Mutating a nanobody against a Knr4/Smi1-like protein

The target is a Knr4/Smi1-like domain-containing protein from Curtobacterium: MTKLSQDAWPELSGLIAAAPAAQVLEGGSAADRAHLGLTERSYLGALITHTGGITVDHGWLRLLGGAGGRLPSVLDANTDSSGRCVVGFDVLGGVFALDGGSLGVGDGRVHYFAPDSLRWEGLDLTHSEFLTAMLTDAIGHLHGSLRWDGWAADVAALALDRGFSMYPPLWTAEGKDPNASDRRDAPMTEVARDHWPAGTSERSDGRG

The starting nanobody, numbered sequentially along its chain, is: EVQLVESGGGLVQAGGSLRLSCVASGILSDGYANAWYRQPPGNERDWVATIIRSATFYADSVKGRFTVSRDNAKNTLYLQMNSLEPEDTATYYCWDQRYKIWGQGTLVTVSS

A model of the two together, with the target as the first chain:
Amino acid sequence: MTKLSQDAWPELSGLIAAAPAAQVLEGGSAADRAHLGLTERSYLGALITHTGGITVDHGWLRLLGGAGGRLPSVLDANTDSSGRCVVGFDVLGGVFALDGGSLGVGDGRVHYFAPDSLRWEGLDLTHSEFLTAMLTDAIGHLHGSLRWDGWAADVAALALDRGFSMYPPLWTAEGKDPNASDRRDAPMTEVARDHWPAGTSERSDGRG
Amino acid sequence: EVQLVESGGGLVQAGGSLRLSCVASGILSDGYANAWYRQPPGNERDWVATIIRSATFYADSVKGRFTVSRDNAKNTLYLQMNSLEPEDTATYYCWDQRYKIWGQGTLVTVSS
């Protein structure tokens, strides 16, 4: 089973290094991976073990890793048995999750909560296929209609717990043109609402 | 070392079709992305299409007109280009994510 293949990290790290505007974040936890029942031979297990997550496409997409970094960990984002596994966020509050049965047929494929529709949509990709595709220029296809002139610089300036709140809202008829919308740097707790973990990292100032 | 060789380019009238092929000397894997890019004369290389397993992604400028596909038994990537426009004139390159390599390119010229 898990002992029949090599650790996925050397291969995955090579893909990340070859992707422009992608960055590996400090952190990682083999204990988190083990707690989630994942092996090192999966891309998700490798991300959790070896990274605090990665940013892709100037920080537009934030894929979660293990504990000890600036992003919530996969474990932080998945504290209950909800029939899904949240694996990433975009800066507009989009959410990426693996289907454990609450989003579709429970086949572990990636679903996207689209901020411009407020609905979960199946991408028909495994996690590894999704991650691999997002490390190419194909990421622009998924997000292109949500972007504005100068988006890359704006996004690169955000802290990793911040996103953009758009007005009018993206899911309204009035909010469909991002270039015409007002944008405000806002906490991910506002932008992604209930999908963003209420995690322990924001309480790191010492009170326990 | 693995090499990619494109073919199928040429001169075609606007509204015409061409099918590009990209043959790999190594094994293409469904687990990695393959892509087509193009470089118009005097311009930067632009992304055209990506395929991974059965999922396909297209630049807005070619969506609905171009189809990327892959035949793993033949280690070949294809780009079917329909309804060609003069703005599609470019050197077309294939790319493999696993080996991080480019082909040498094939020129497509679309005349009005």

Every structure and effect described here comes from computer prediction, and none is measured.

The first step, Phe57Ile in the binder's CDR2, is predicted to make the complex less stable. Phenylalanine rests against the target's Ala133, Ala138 and His141, while isoleucine only grazes Ala133. The binder's Tyr32 also loses its hydrogen bond to target Glu11. The smaller, branched side chain probably cannot cover the same surface.

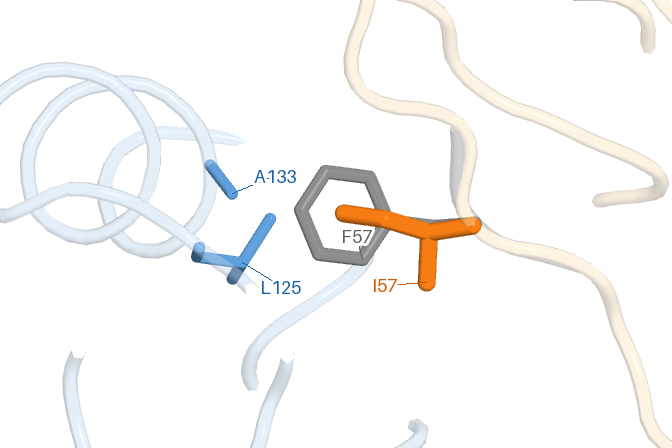
Phe57Ile near target Leu125 and Ala133, with the old binder overlaid on the new pose, the old side chain gray, the new one orange and target residues blue. Dashes in these pictures mark polar contacts in a single prediction; the text follows the consensus of the predictions, so the two can differ.

For Ile52Lys, also in CDR2, predicted affinity is badly compromised. Isoleucine lies against the target's Glu129, which might seem to invite a positive charge, but the variant has no reliable docked position. Lysine may be too long and polar for this spot.

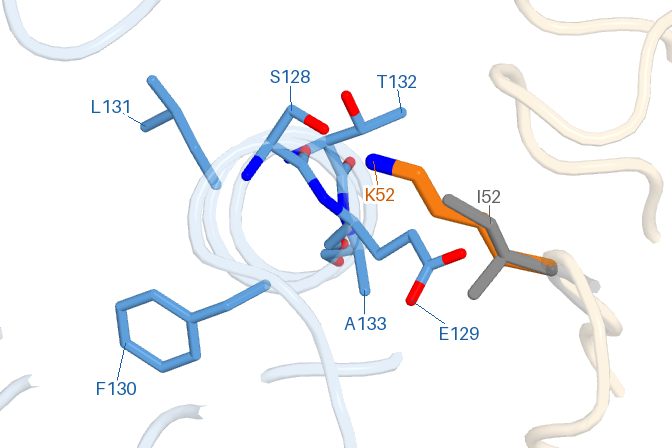
Ile52Lys overlaid on the earlier pose, near target Glu129, Thr132 and Ala133.

Thr50His sends predicted affinity sharply down. This CDR2 threonine touches the target's Ala138, and with histidine the binding arrangement becomes uncertain. A ring may need more room than is available.

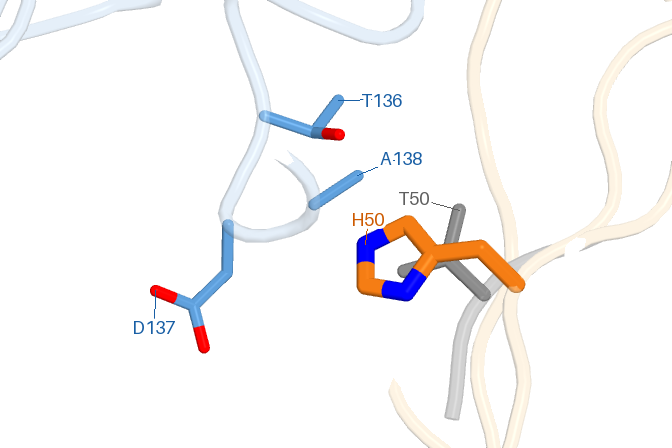
Thr50His beside target Thr136, Asp137 and Ala138.

In the Ile52Asn variant, the binder's modelled hold is much weaker. No dependable pose replaces the one with isoleucine against target Glu129. Asparagine is similar in size, which suggests that nonpolar character matters here.

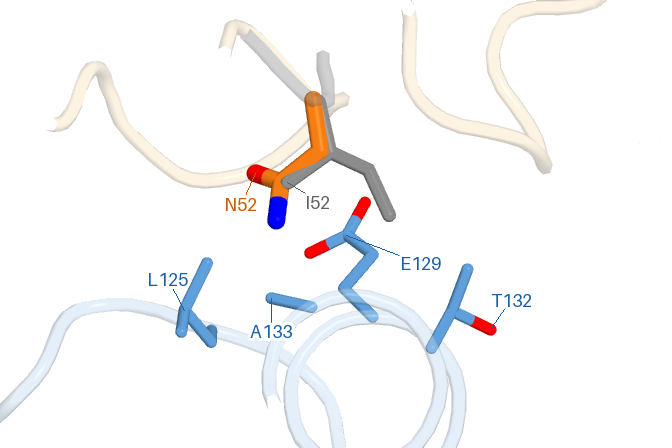
Ile52Asn overlaid on the earlier pose, near target Glu129, Thr132 and Ala133.

Gly31Leu, in CDR1, puts predicted binding far below the baseline. Glycine just brushes the target's Thr132, and the leucine variant cannot be placed with confidence. The added side chain may crowd the interface, or the loop may need glycine's backbone freedom.

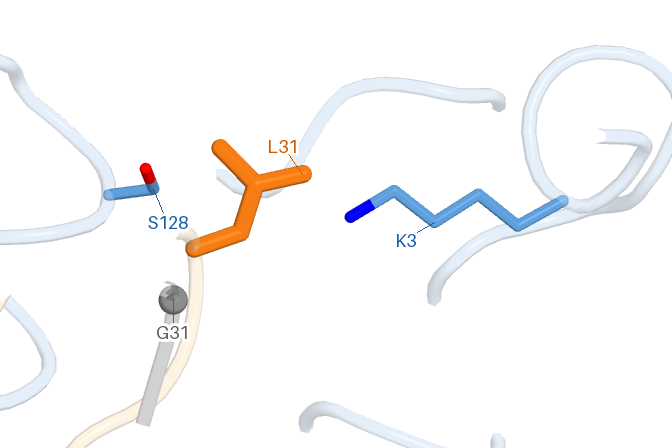
Gly31Leu with target Lys3 and Ser128.

With Arg53Gln in CDR2, the complex is expected to be about as stable as before. Glutamine gives up arginine's salt bridge to the target's Glu129 but still touches that residue, and the binder's Phe57 gains contact with target Leu125. The salt bridge appears dispensable, and the baseline stays as it is.

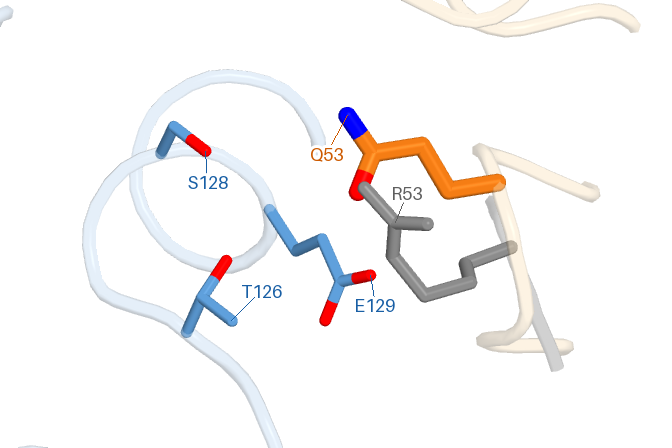
Arg53Gln near target Thr126, Ser128 and Glu129.

Predicted affinity for Ile52Tyr is severely reduced. The variant finds no convincing fit, so the bulky ring probably overfills the space that isoleucine occupies beside target Glu129.

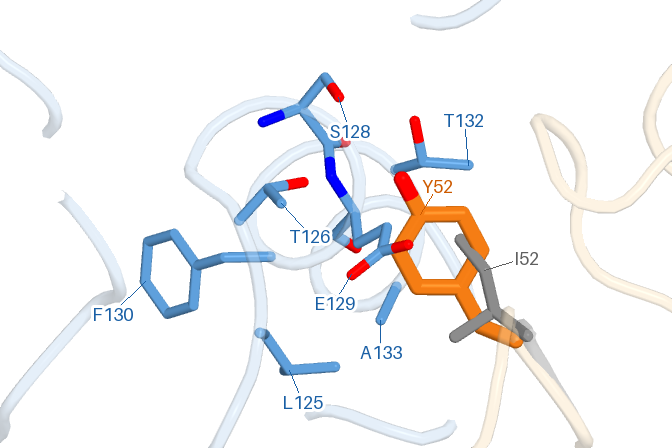
Ile52Tyr overlaid on the earlier pose, near target Glu129, Thr132 and Ala133.

Thr50Lys brings a steep fall in computed affinity. Although the target's Asp137 is nearby, no trustworthy pose emerges. Like histidine, lysine is larger than threonine, which points to a tight space against target Ala138.

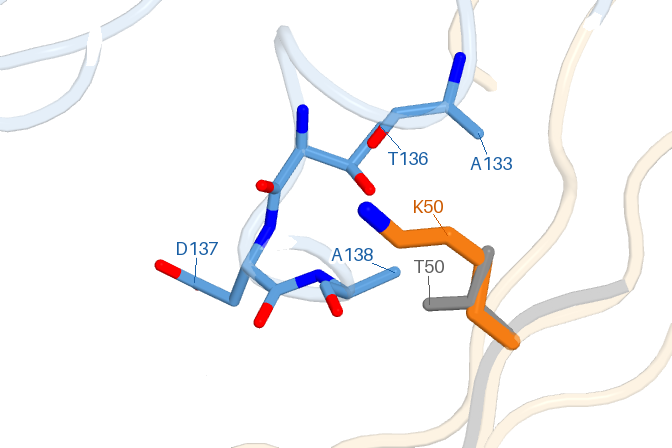
Thr50Lys overlaid on the earlier pose, near target Asp137 and Ala138.

The Tyr32Arg variant is predicted to grip the target far more weakly. This CDR1 tyrosine hydrogen bonds to the target's Glu11 and leans on both Glu11 and Leu15. Arginine could in principle pair with the glutamate, but its pose is unresolved. It likely cannot replace the ring against the leucine.

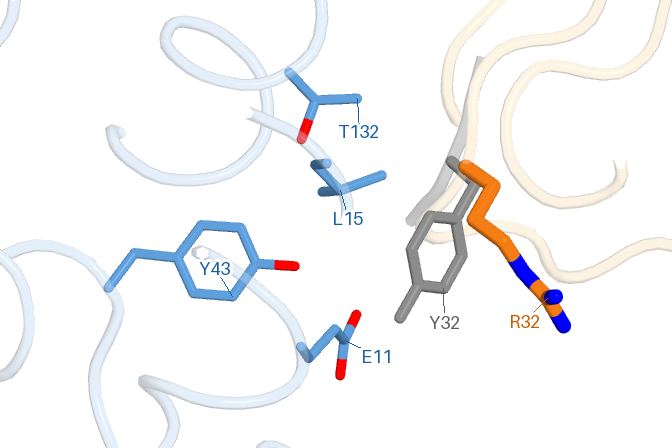
Tyr32Arg near target Glu11, Leu15 and Thr132.

Ala55Val, in CDR2, lowers predicted binding relative to the baseline. Both side chains touch Leu125 in a target loop, and the binder's Ile52 even gains contact with target Ala133. These contacts do not explain the decline.

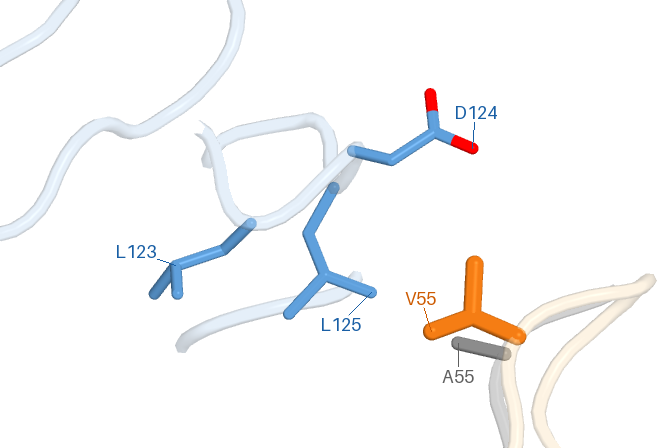
Ala55Val beside target Leu123, Asp124 and Leu125.

If the binder takes on Arg53Lys, the modelled complex becomes more stable. Lysine keeps the salt bridge to target Glu129, and the changes lie elsewhere. The binder's Phe57 reaches target Leu125, and its framework Lys63 meets target His141, hydrogen bonding to the backbone. Meanwhile, binder Ile52 and Ala55 ease away from target Glu129 and Leu125, respectively. The gain may come from this resettling, and Lys53 joins the baseline.

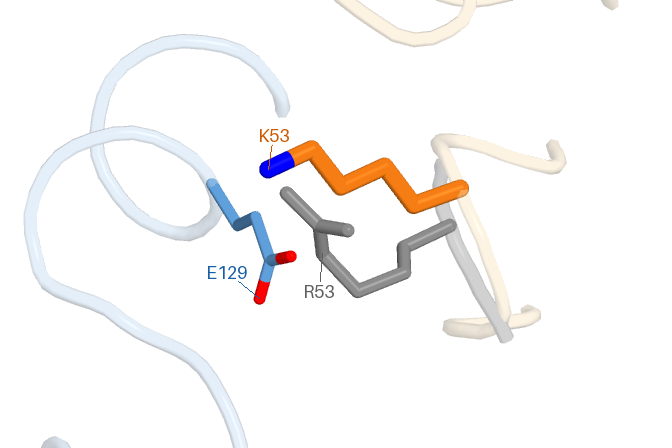
Arg53Lys with target Glu129.

For Lys100Arg, in CDR3, expected affinity is heavily compromised. Lysine lies against the target's Ala18, while the arginine variant has no credible placement. The charge is unchanged, so the broader tip of arginine may be the difficulty.

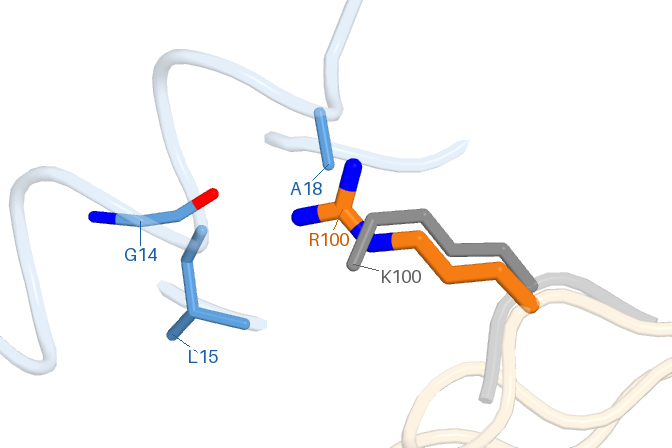
Lys100Arg overlaid on the earlier pose, near target Gly14, Leu15 and Ala18.

Ala55Asp drives predicted affinity far down. In the current baseline, alanine only skims target Leu125, and aspartate leaves the docking in doubt. A negative charge is plausibly unwelcome near the target's Asp124 and Glu129, and the valine result suggests that extra bulk is too.

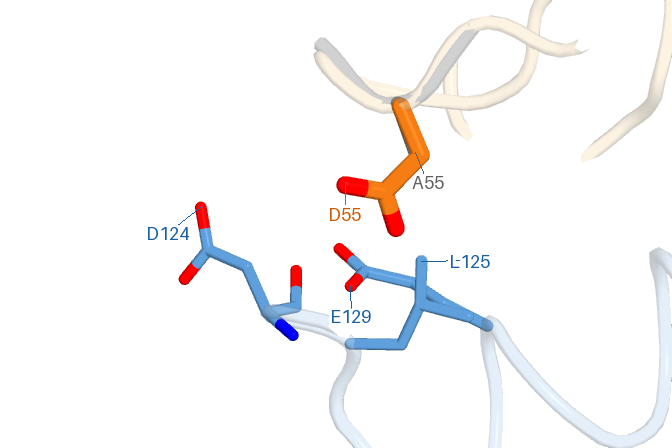
Ala55Asp overlaid on the earlier pose, near target Asp124, Leu125 and Glu129.

With Phe57Trp, the binder's computed hold is much weaker. Tryptophan keeps the contacts with target Leu125, Ala133 and Ala138 but trades His141 for Leu142. The binder's Tyr58 and Lys63 both lose their hydrogen bonds involving target His141, and its Lys53 comes close to the like-charged target Arg109. The larger ring seems to shift the binder off its polar anchors.

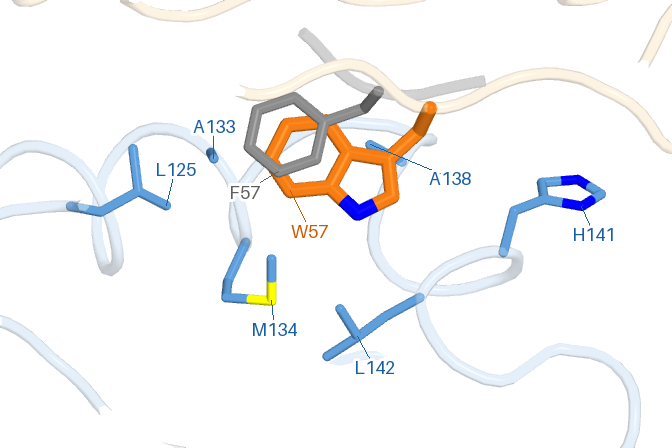
Phe57Trp among target Leu125, Ala133, Ala138, His141 and Leu142.

Ile52Val lifts predicted binding above the baseline. Isoleucine at this stage touches only the target's Thr132, whereas valine meets Glu129, Thr132 and Ala133. Being one carbon smaller while staying branched and nonpolar probably lets it sit closer to this helix. Val52 is carried forward alongside Lys53.

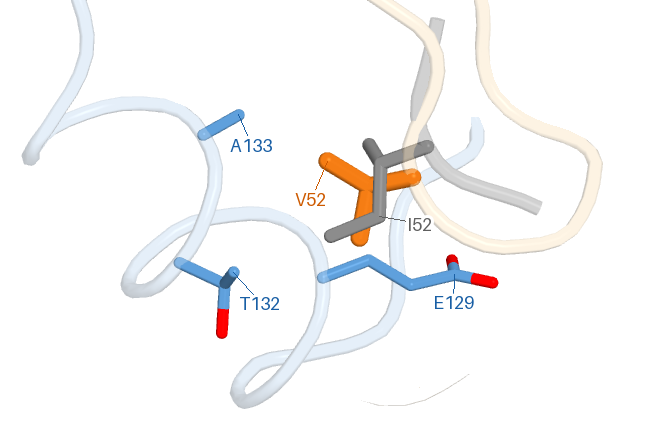
Ile52Val against target Glu129, Thr132 and Ala133.

Phe57Gln is expected to leave the complex far less stable. Phenylalanine covers the target's Leu125, Ala133 and Ala138, and with glutamine no clear binding mode is found. A flexible polar side chain is likely a poor match for this nonpolar patch.

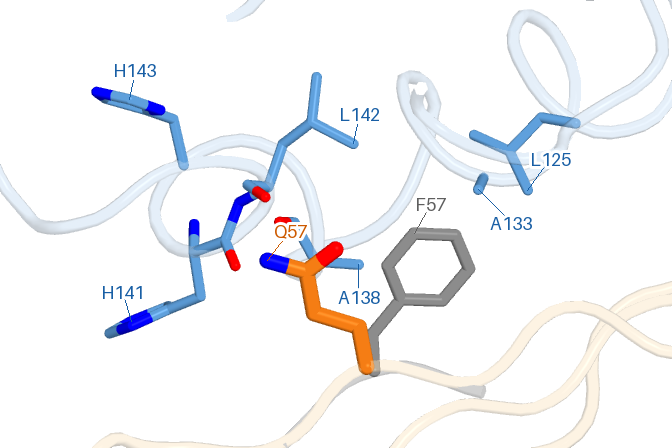
Phe57Gln overlaid on the earlier pose, near target Leu125, Ala133, Ala138 and His141.

Modelled affinity for Val52Tyr is greatly impaired. Valine's fit against target Glu129, Thr132 and Ala133 gives way to an uncertain pose. Tyrosine fares as it did in the earlier background, again suggesting too little room.

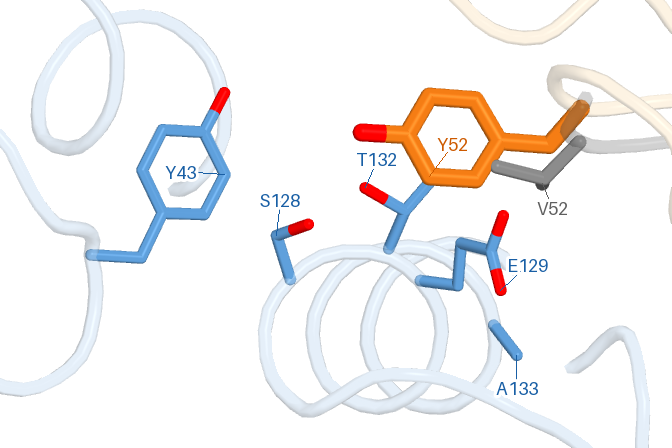
Val52Tyr near target Glu129, Thr132 and Ala133.

Asn34Leu, in CDR1, moves predicted affinity up. Neither asparagine nor leucine makes lasting contact with the target, so the contacts offer no explanation. Leucine might improve the nanobody's own packing, though that is a guess. The mutation joins the baseline.

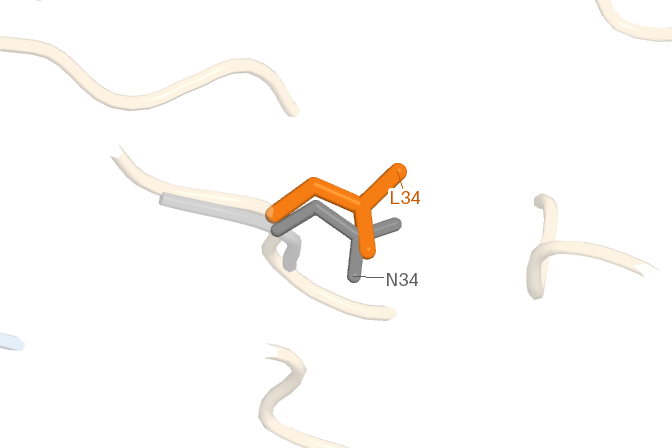
Asn34Leu, with no target residue close enough to be drawn.

The best design combines Asn34Leu, Ile52Val and Arg53Lys. It is predicted to bind far better than the starting nanobody, with a confidently modelled interface, and its sequence is: EVQLVESGGGLVQAGGSLRLSCVASGILSDGYALAWYRQPPGNERDWVATIVKSATFYADSVKGRFTVSRDNAKNTLYLQMNSLEPEDTATYYCWDQRYKIWGQGTLVTVSS

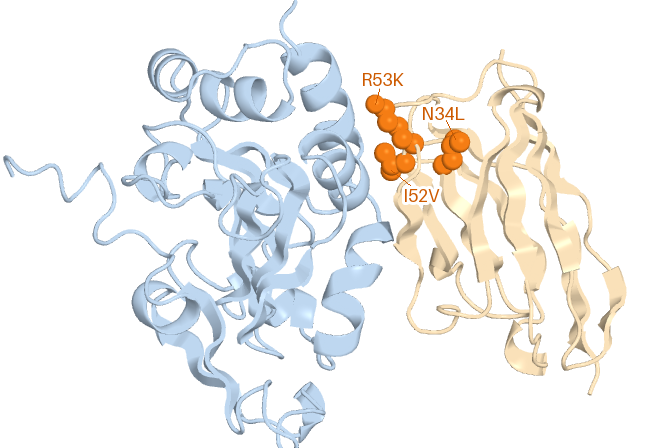
The final complex, with the target pale blue, the binder pale orange and the side chains that differ from the start as orange spheres.

The predictions favor a binder that fits closely along the target's mostly helical stretch from Leu125 to His141. At binder position 57 they favor phenylalanine, spanning target Leu125, Ala133, Ala138 and His141. Around it they favor small side chains: Thr50 against target Ala138, Val52 against Glu129 and Ala133, and Ala55 against Leu125. Lysine does best of those tried at position 53, although its salt bridge is absent from the final model, and leucine is preferred to asparagine at 34.

Toward the target's Glu11, Leu15 and Ala18, the predictions favor keeping the binder's Tyr32 and Lys100, along with Gly31. The binder's Tyr37 and Trp47 at target Asp137, Tyr58 and Lys63 at His141, and Trp95 and Gln97 at Thr136 also carry the modelled interface, but alternatives there are untested. The changes to avoid are extra bulk at binder positions 31, 50, 52 and 55, polar replacements at 52 and 57, a smaller or larger side chain at 57, and positive charges that displace a well-fitting residue, even beside an acidic group on the target.